# Varying a nanobody against a ParE-like toxin domain-containing protein

The starting design is a 124-residue nanobody directed at a ParE-like toxin domain-containing protein.

Target sequence: MTLSGNRIPLRIYIGATQILNRYRRGAVRPRRTYQHGYLSLRITHRWRLLSKDGGQHWEAMSHQRYNKELGV

Starting nanobody: QVQLQESGGGLVQPGSSLRLSCAASGFVFDFFNMHWVRQAPGKGPEWVSSISPRGRTTNYATSVKGRFSISRDNPSKTLYLQMNSLRPEDSAVYYCAAEPYIKYAHVSGSYFYRGQGTQVTVSS

Backbone model:
């Protein structure tokens, strides 16, 4: 399981790893995105994790970019 | 709370071996590159070695390559440095440091956290 991101704040990286640790332990279930069925986890209200491959690779991104990734 | 605690230093003779440990807590250990950095009196920090999150990639400063070995045990959240054939110039306070591992992006070589250090003194 891997985590990527471009110029994300260190605090957000730490939060993302904590969420992903809970996910791989089965302590949290990701949501499936409406259009594409990708897996999604929330870091904060402004930051999201998205997996396009069923949870092997996760990208941390701003909520604004997340909305663009999923289409309007 | 993020903590790193180094141990295993001491006073030894040239040619001796020491094994340093770094106990990590308060963060998800296997999402971080780990480093050893040392600092001798009156000098700036010197990078010694690094290890990737799964332990598959290791790197060493030229001055220690072939003598030092970095390893990690992710279940116990512990980083190690095996130091063989110690020389007087290896005398320093040794610190472990955690750096985020981000695939496809590079964060400039800033260390995230470091501990209080452990003193290694090599003298005849």
């Amino acid at each position: 399981m891997t985590l990527s991101g471009n110029r994300i704040p260190l605090r957000i990286y730490i939060g993302a790893t904590q969420i992903l640790n809970r996910y791989r332990r089965g302590a949290v279930r990701p949501r499936r995105t409406y259009q594409h069925g990708y897996l999604s986890l929330r870091i904060t209200h402004r930051w999201r994790l998205l997996s396009k491959d069923g949870g092997q690779h996760w990208e941390a991104m701003s909520h604004q970019r997340y909305n663009k990734e999923l289409g309007v | 709370q993020v903590q790193l605690q180094e141990s295993g230093g001491g006073l030894v003779q040239p040619g001796s071996s020491l094994r340093l440990s770094c106990a990590a807590s308060g963060f998800v250990f296997d999402f971080f590159n780990m480093h050893w950095v040392r600092q001798a009196p009156g000098k700036g920090p010197e990078w010694v070695s690094s290890i990737s999150p799964r332990g598959r990639t290791t790197n060493y400063a030229t001055s220690v390559k072939g003598r030092f070995s970095i390893s990690r045990d992710n279940p116990s959240k512990t980083l190690y440095l095996q130091m063989n054939s110690l020389r007087p110039e290896d005398s320093a306070v040794y610190y472990c440091a955690a750096e985020p591992y981000i695939k496809y992006a590079h964060v400039s070589g800033s260390y995230f956290y470091r501990g209080q250090g452990t003193q290694v003194t090599v003298s005849s």

Every structure and effect described here comes from computational prediction rather than measurement. Numbering runs sequentially along each chain, without an antibody scheme.

Two nanobody loops, CDR1 and CDR3, sit against a largely helical surface. In CDR1, Val28 rests on target Thr17, Gln18 and Asn21, and Asp30 forms a salt bridge with target Arg24. The nanobody's Phe31 lies against target Leu3, Thr17 and Leu20.

Target Tyr13 is surrounded by both loops: nanobody Phe32, Pro100 and Ile102 pack against it, while Phe31 and Tyr101 make backbone hydrogen bonds to it. Each mutant of the nanobody is compared with the baseline, meaning the best design so far.

## Valine 28 to threonine, isoleucine 102 to phenylalanine

Val28 touches target Thr17, Gln18 and Asn21, and Ile102 touches target Ser4, Gly5 and Tyr13. According to the prediction, this mutant binds far worse than the baseline.

No reliable pose emerges. Added polarity at 28 or added bulk at 102 could be responsible.

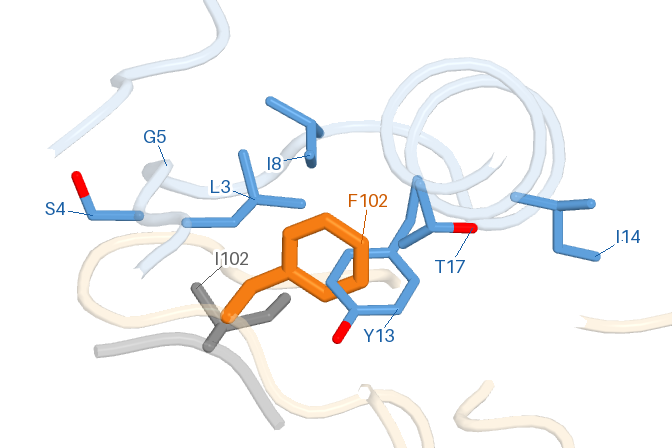
Isoleucine 102 to phenylalanine is overlaid on the baseline pose, with the old side chain gray, the new one orange and target residues, including Ser4, Gly5 and Tyr13, blue. Dashes in these pictures mark polar contacts in a single prediction; the text follows the consensus of the predictions, so the two can differ.

## Phenylalanine 32 to leucine, alanine 105 to histidine

Phe32 leans on target Tyr13, while Ala105 only grazes target Gly5 and Asn6. Predicted binding after these changes is far worse than that of the baseline.

The nanobody cannot be placed with confidence. Losing an aromatic partner for target Tyr13 is a plausible cause, though the histidine may contribute.

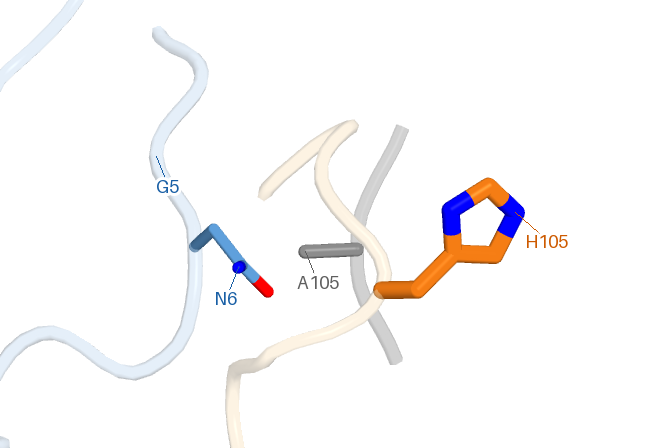
Alanine 105 to histidine, overlaid on the baseline pose near target Gly5 and Asn6.

## Arginine 54 to serine, tyrosine 101 to proline

Arg54, in CDR2, brushes target Met1, and Tyr101 makes a backbone hydrogen bond to target Tyr13. The pair greatly improves predicted binding, and this mutant becomes the baseline.

Ser54 has no stable contact, while Pro101 packs against target Tyr13. Nanobody Phe31 gains target Met1, Tyr13 and Arg24, although Val28 loses target Gln18 and Ile102 loses target Ser4. Proline restricts backbone motion and may hold CDR3 in a suitable shape, but removing the arginine could also help.

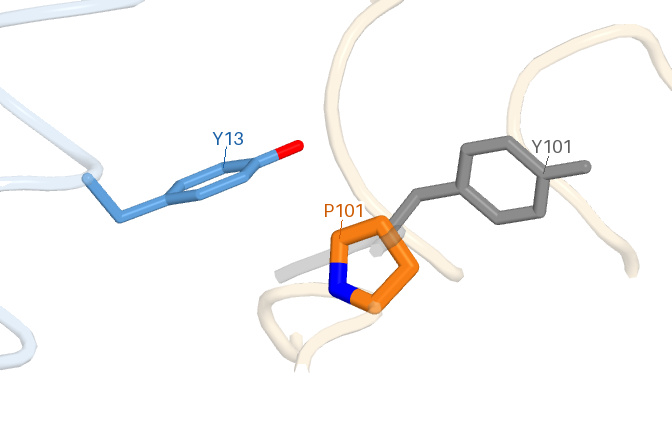
Tyrosine 101 to proline, beside target Tyr13.

## Alanine 105 to tyrosine

Ala105 has no lasting contact with the target in this baseline. Modelled binding with tyrosine holds about level, so alanine stays.

Tyr105 finds no steady partner either, which may explain the result. Elsewhere, nanobody Val28 regains target Gln18, while Phe31 loses target Tyr13 and Ile102 loses target Gly5.

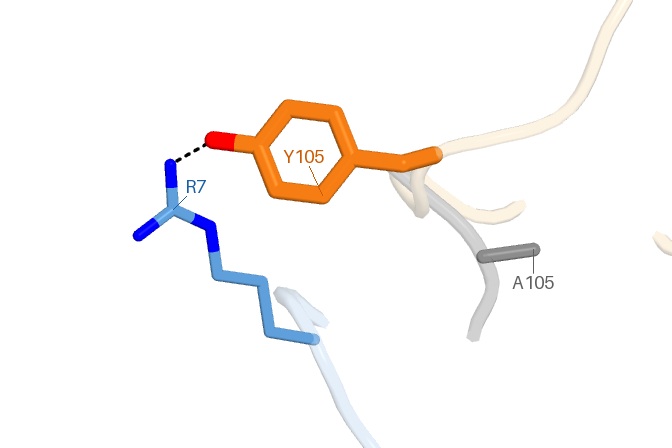
Alanine 105 to tyrosine near target Arg7, with the baseline overlaid on the mutant's pose.

## Phenylalanine 32 to tyrosine, proline 100 to leucine

Both original residues touch target Tyr13, and Pro100 also meets target Leu10. In the model, the changes appear to impair binding severely.

The resulting pose is uncertain. The added hydroxyl may fit poorly, or leucine may loosen a loop shape that proline supports.

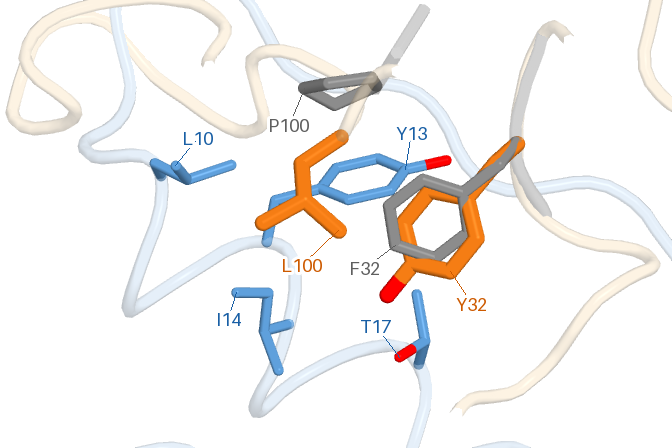
Phenylalanine 32 to tyrosine and proline 100 to leucine, overlaid on the baseline pose near target Leu10 and Tyr13.

## Valine 28 to threonine, proline 101 to alanine

Val28 sits on target Thr17 and Asn21, and Pro101 on target Tyr13. The mutant is predicted to bind far worse than the baseline.

Thr28 keeps valine's partners, and Ala101 trades packing for a backbone hydrogen bond to target Tyr13. Nanobody Ile102 regains target Ser4, but Phe31 loses target Tyr13 and Arg24, and Lys103 loses a backbone hydrogen bond with target Arg7. This partial return to the starting contacts suggests that proline organizes the interface, though its effect is not isolated.

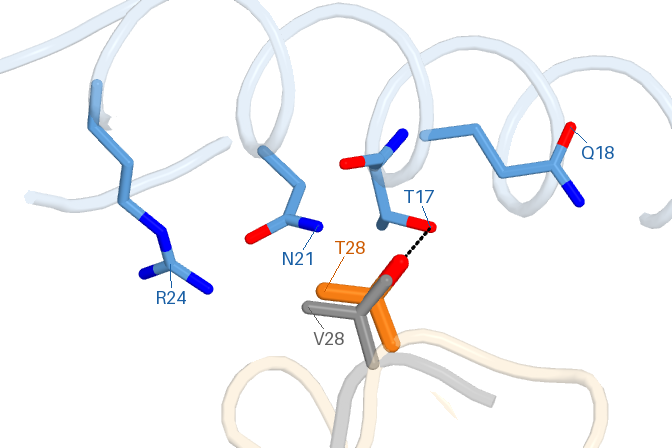
Valine 28 to threonine, with target Thr17, Gln18, Asn21 and Arg24.

## Phenylalanine 31 to tyrosine, lysine 103 to glutamine

Phe31 nestles among target Met1, Leu3, Tyr13, Thr17, Leu20 and Arg24, while Lys103 pairs backbone to backbone with target Arg7. Computed binding after these changes falls far below the baseline's.

There is no dependable pose to inspect. A hydroxyl may be costly in the largely nonpolar surroundings of position 31, but the glutamine cannot be ruled out.

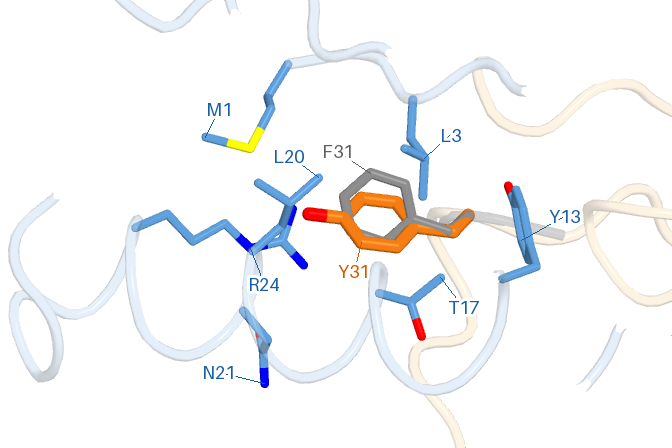
Phenylalanine 31 to tyrosine, overlaid on the baseline pose among target Leu3, Thr17 and Leu20.

## Phenylalanine 31 to valine

Phe31, with those same packing partners and its backbone hydrogen bond to target Tyr13, now changes alone. Valine greatly weakens predicted binding.

The model settles on no clear pose. Valine is hydrophobic but short, and probably cannot span the surface that the ring covers.

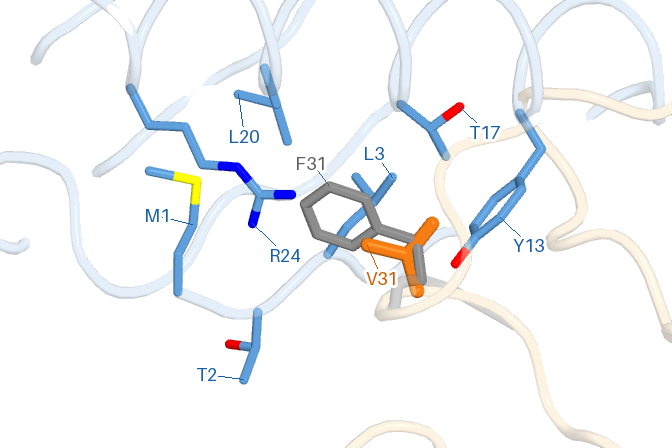
Phenylalanine 31 to valine, overlaid on the baseline pose among target Met1, Leu3 and Leu20.

## Tyrosine 104 to glutamine, alanine 105 to serine

Tyr104 lies against target Arg7, and Ala105 has no regular partner. Expected binding with these changes holds roughly steady, and the baseline is kept.

Gln104 still meets target Arg7 and Ser105 stays free, which may be why little shifts overall. Nanobody Ile102 loses target Gly5, and Lys103 loses its bond to target Arg7, with no evident net cost.

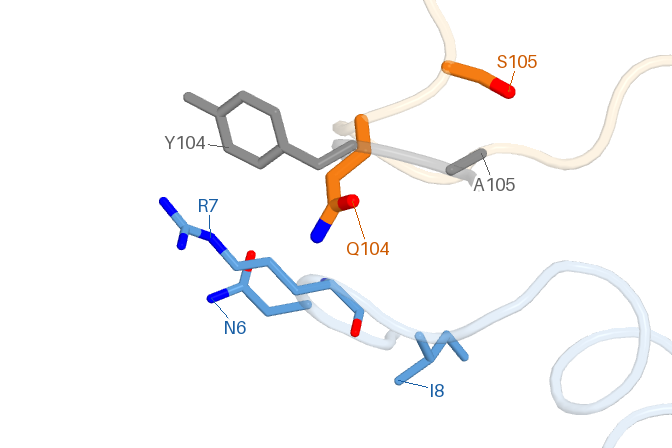
Tyrosine 104 to glutamine and alanine 105 to serine, beside target Asn6, Arg7 and Ile8.

## Proline 101 to isoleucine, tyrosine 104 to aspartate

Pro101 contacts target Tyr13, and Tyr104 contacts target Arg7. These changes appear to impair modelled binding sharply.

No trustworthy pose results. Losing proline's constraint or adding a charge at 104 could each disturb CDR3.

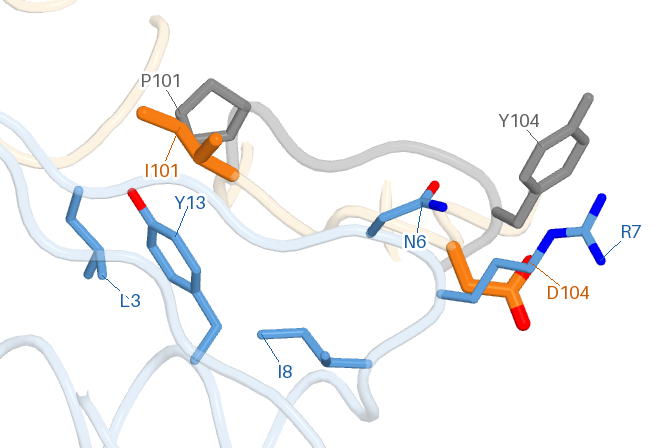
Proline 101 to isoleucine and tyrosine 104 to aspartate, overlaid on the baseline pose near target Arg7 and Tyr13.

## Alanine 105 to tyrosine, phenylalanine 112 to valine

Ala105 lacks a steady contact, while Phe112, late in CDR3, rests on target Leu10 and Ile14. According to the prediction, this mutant binds better than the baseline, and both changes are carried forward.

Tyr105 now packs against target Arg7 and Ile8, and Val112 keeps only target Leu10. Nanobody Val28 regains target Gln18, while Pro100 loses target Leu10. Because the tyrosine alone makes little difference, the valine may help directly or let the loop settle so that the tyrosine engages.

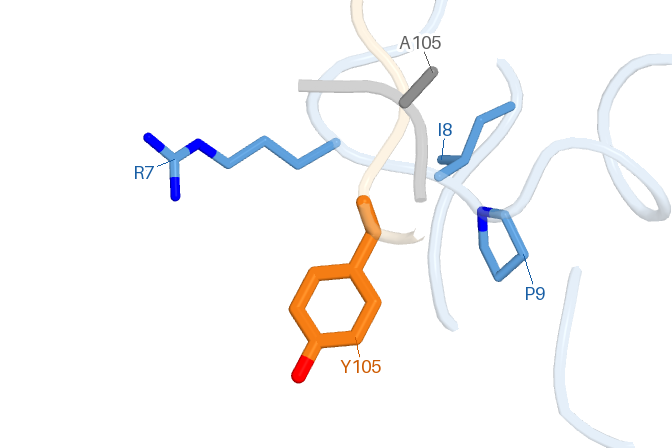
Alanine 105 to tyrosine, with target Arg7, Ile8 and Pro9.

## Valine 28 to tyrosine, aspartate 30 to valine

Val28 touches target Thr17, Gln18 and Asn21, and Asp30 pairs with target Arg24. Predicted binding after the changes is far poorer than the baseline's.

The pose is unresolved. Valine cannot form the salt bridge, and tyrosine may crowd the target helix, so either could account for the loss.

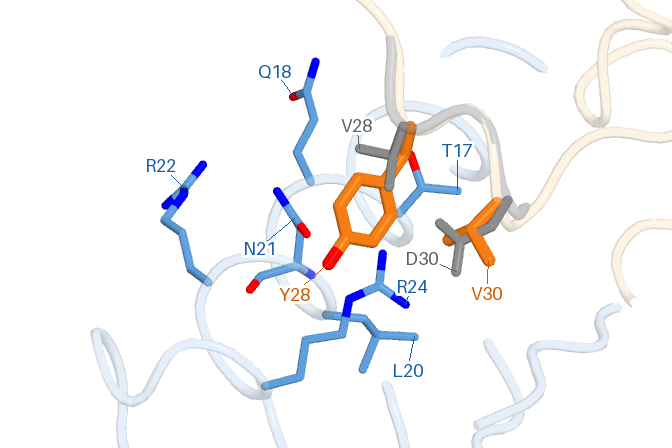
Valine 28 to tyrosine and aspartate 30 to valine, overlaid on the baseline pose near target Asn21 and Arg24.

## Phenylalanine 31 to aspartate, lysine 103 to threonine

In this baseline, Phe31 packs against target Met1, Leu3, Thr17 and Leu20, while Lys103 just skims target Arg7. The pair drastically weakens computed binding.

No convincing placement is found. A charge in this nonpolar patch is likely unfavorable, although the threonine's share is unknown.

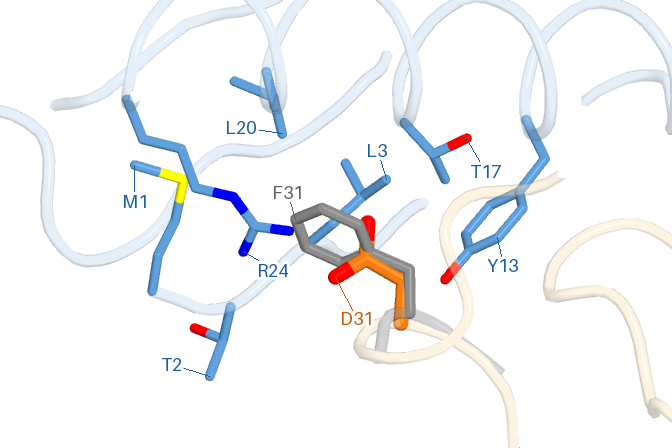
Phenylalanine 31 to aspartate, overlaid on the baseline pose among target Met1, Leu3 and Leu20.

## Valine 28 to isoleucine, proline 101 to alanine

Val28 meets target Thr17, Gln18 and Asn21, and Pro101 meets target Tyr13. Predicted binding with these changes worsens greatly.

The new contacts are too uncertain to read. Alanine at 101 again accompanies a large loss, consistent with a role for proline, but both times position 28 changes too.

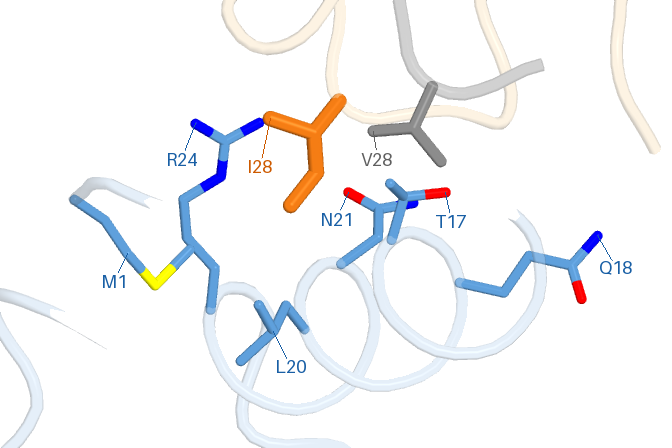
Valine 28 to isoleucine, with target Thr17, Gln18 and Asn21.

## Phenylalanine 31 to methionine

Phe31 covers target Met1, Leu3, Thr17 and Leu20. In the prediction, methionine appears to impair binding heavily.

Met31 keeps target Thr17 and Leu20 and the backbone hydrogen bond to target Tyr13, but loses target Met1 and Leu3. Nanobody Val28 also loses target Gln18. A broad, rigid ring seems to bridge the target's helix and N-terminus better than a flexible chain does.

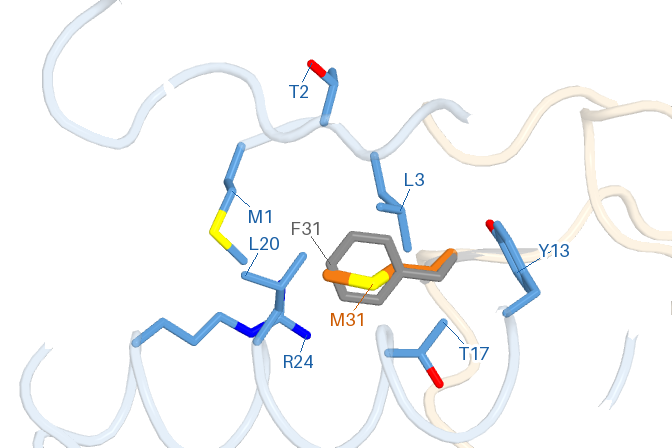
Phenylalanine 31 to methionine, among target Met1, Leu3, Thr17 and Leu20.

## Lysine 103 to tryptophan, histidine 106 to glutamine

Lys103 lightly touches target Arg7, and His106 has no consistent contact. This mutant is predicted to bind worse than the baseline.

Trp103 only grazes target Gly5, Asn6 and Arg7, and Gln106 remains unengaged. The contacts do not explain the decline.

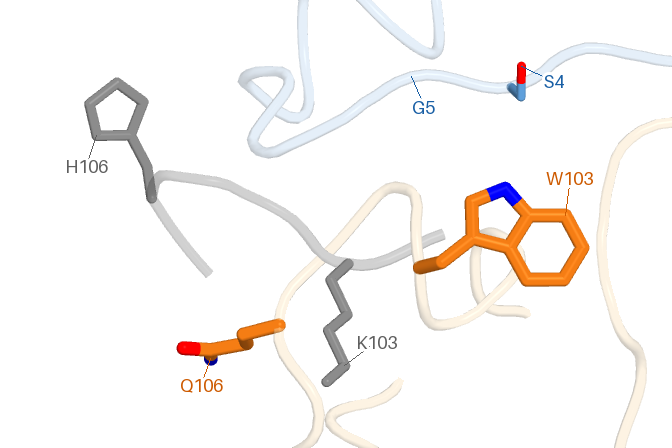
Lysine 103 to tryptophan and histidine 106 to glutamine near target Ser4 and Gly5, with the baseline overlaid on the mutant's pose.

## Tyrosine 104 to isoleucine

In the current baseline, Tyr104 rests on target Leu10. Computed binding after the change is better than that of the baseline, so isoleucine is kept.

Ile104 packs against target Pro9, Leu10 and Tyr13. Its compact, branched side chain probably fits this hydrophobic corner more closely than tyrosine does.

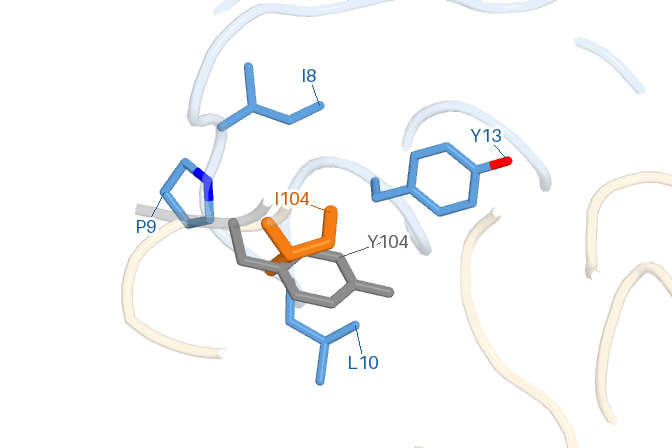
Tyrosine 104 to isoleucine, with target Ile8, Pro9, Leu10 and Tyr13.

## The resulting design

The best design carries arginine 54 to serine, tyrosine 101 to proline, tyrosine 104 to isoleucine, alanine 105 to tyrosine and phenylalanine 112 to valine. It is predicted to bind far better than the start, with a confidently modelled interface.

Final nanobody: QVQLQESGGGLVQPGSSLRLSCAASGFVFDFFNMHWVRQAPGKGPEWVSSISPSGRTTNYATSVKGRFSISRDNPSKTLYLQMNSLRPEDSAVYYCAAEPPIKIYHVSGSYVYRGQGTQVTVSS

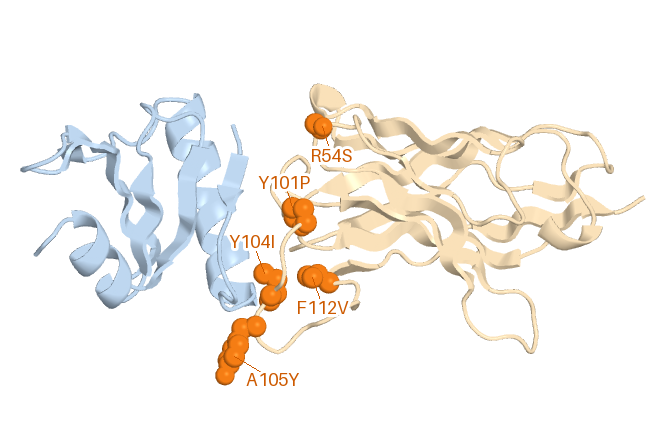
The whole final complex, with the target pale blue, the nanobody pale orange and side chains that differ from the start as orange spheres.

## What this target wants from a binder

In CDR1, the predictions most clearly favor phenylalanine at 31, spanning target Met1, Leu3, Thr17 and Leu20. They also favor keeping a small valine at 28 against the helix and an aspartate at 30 opposite target Arg24. Around target Tyr13, they favor the nanobody's nonpolar cluster of Phe32, Pro100, Pro101 and Ile102. Apart from position 31, these preferences rest on paired changes.

Further along CDR3, the predictions favor isoleucine at 104, facing target Pro9, Leu10 and Tyr13, and tyrosine at 105 combined with valine at 112. That tyrosine packs against target Arg7 and Ile8, and its backbone hydrogen-bonds to the backbone of target Ile8.

The main thing to avoid is replacing nanobody Phe31, where even hydrophobic valine or methionine is predicted to weaken binding greatly. With less certainty, the predictions also argue against removing either CDR3 proline, giving up the salt bridge, or adding bulk at nanobody positions 28 and 102.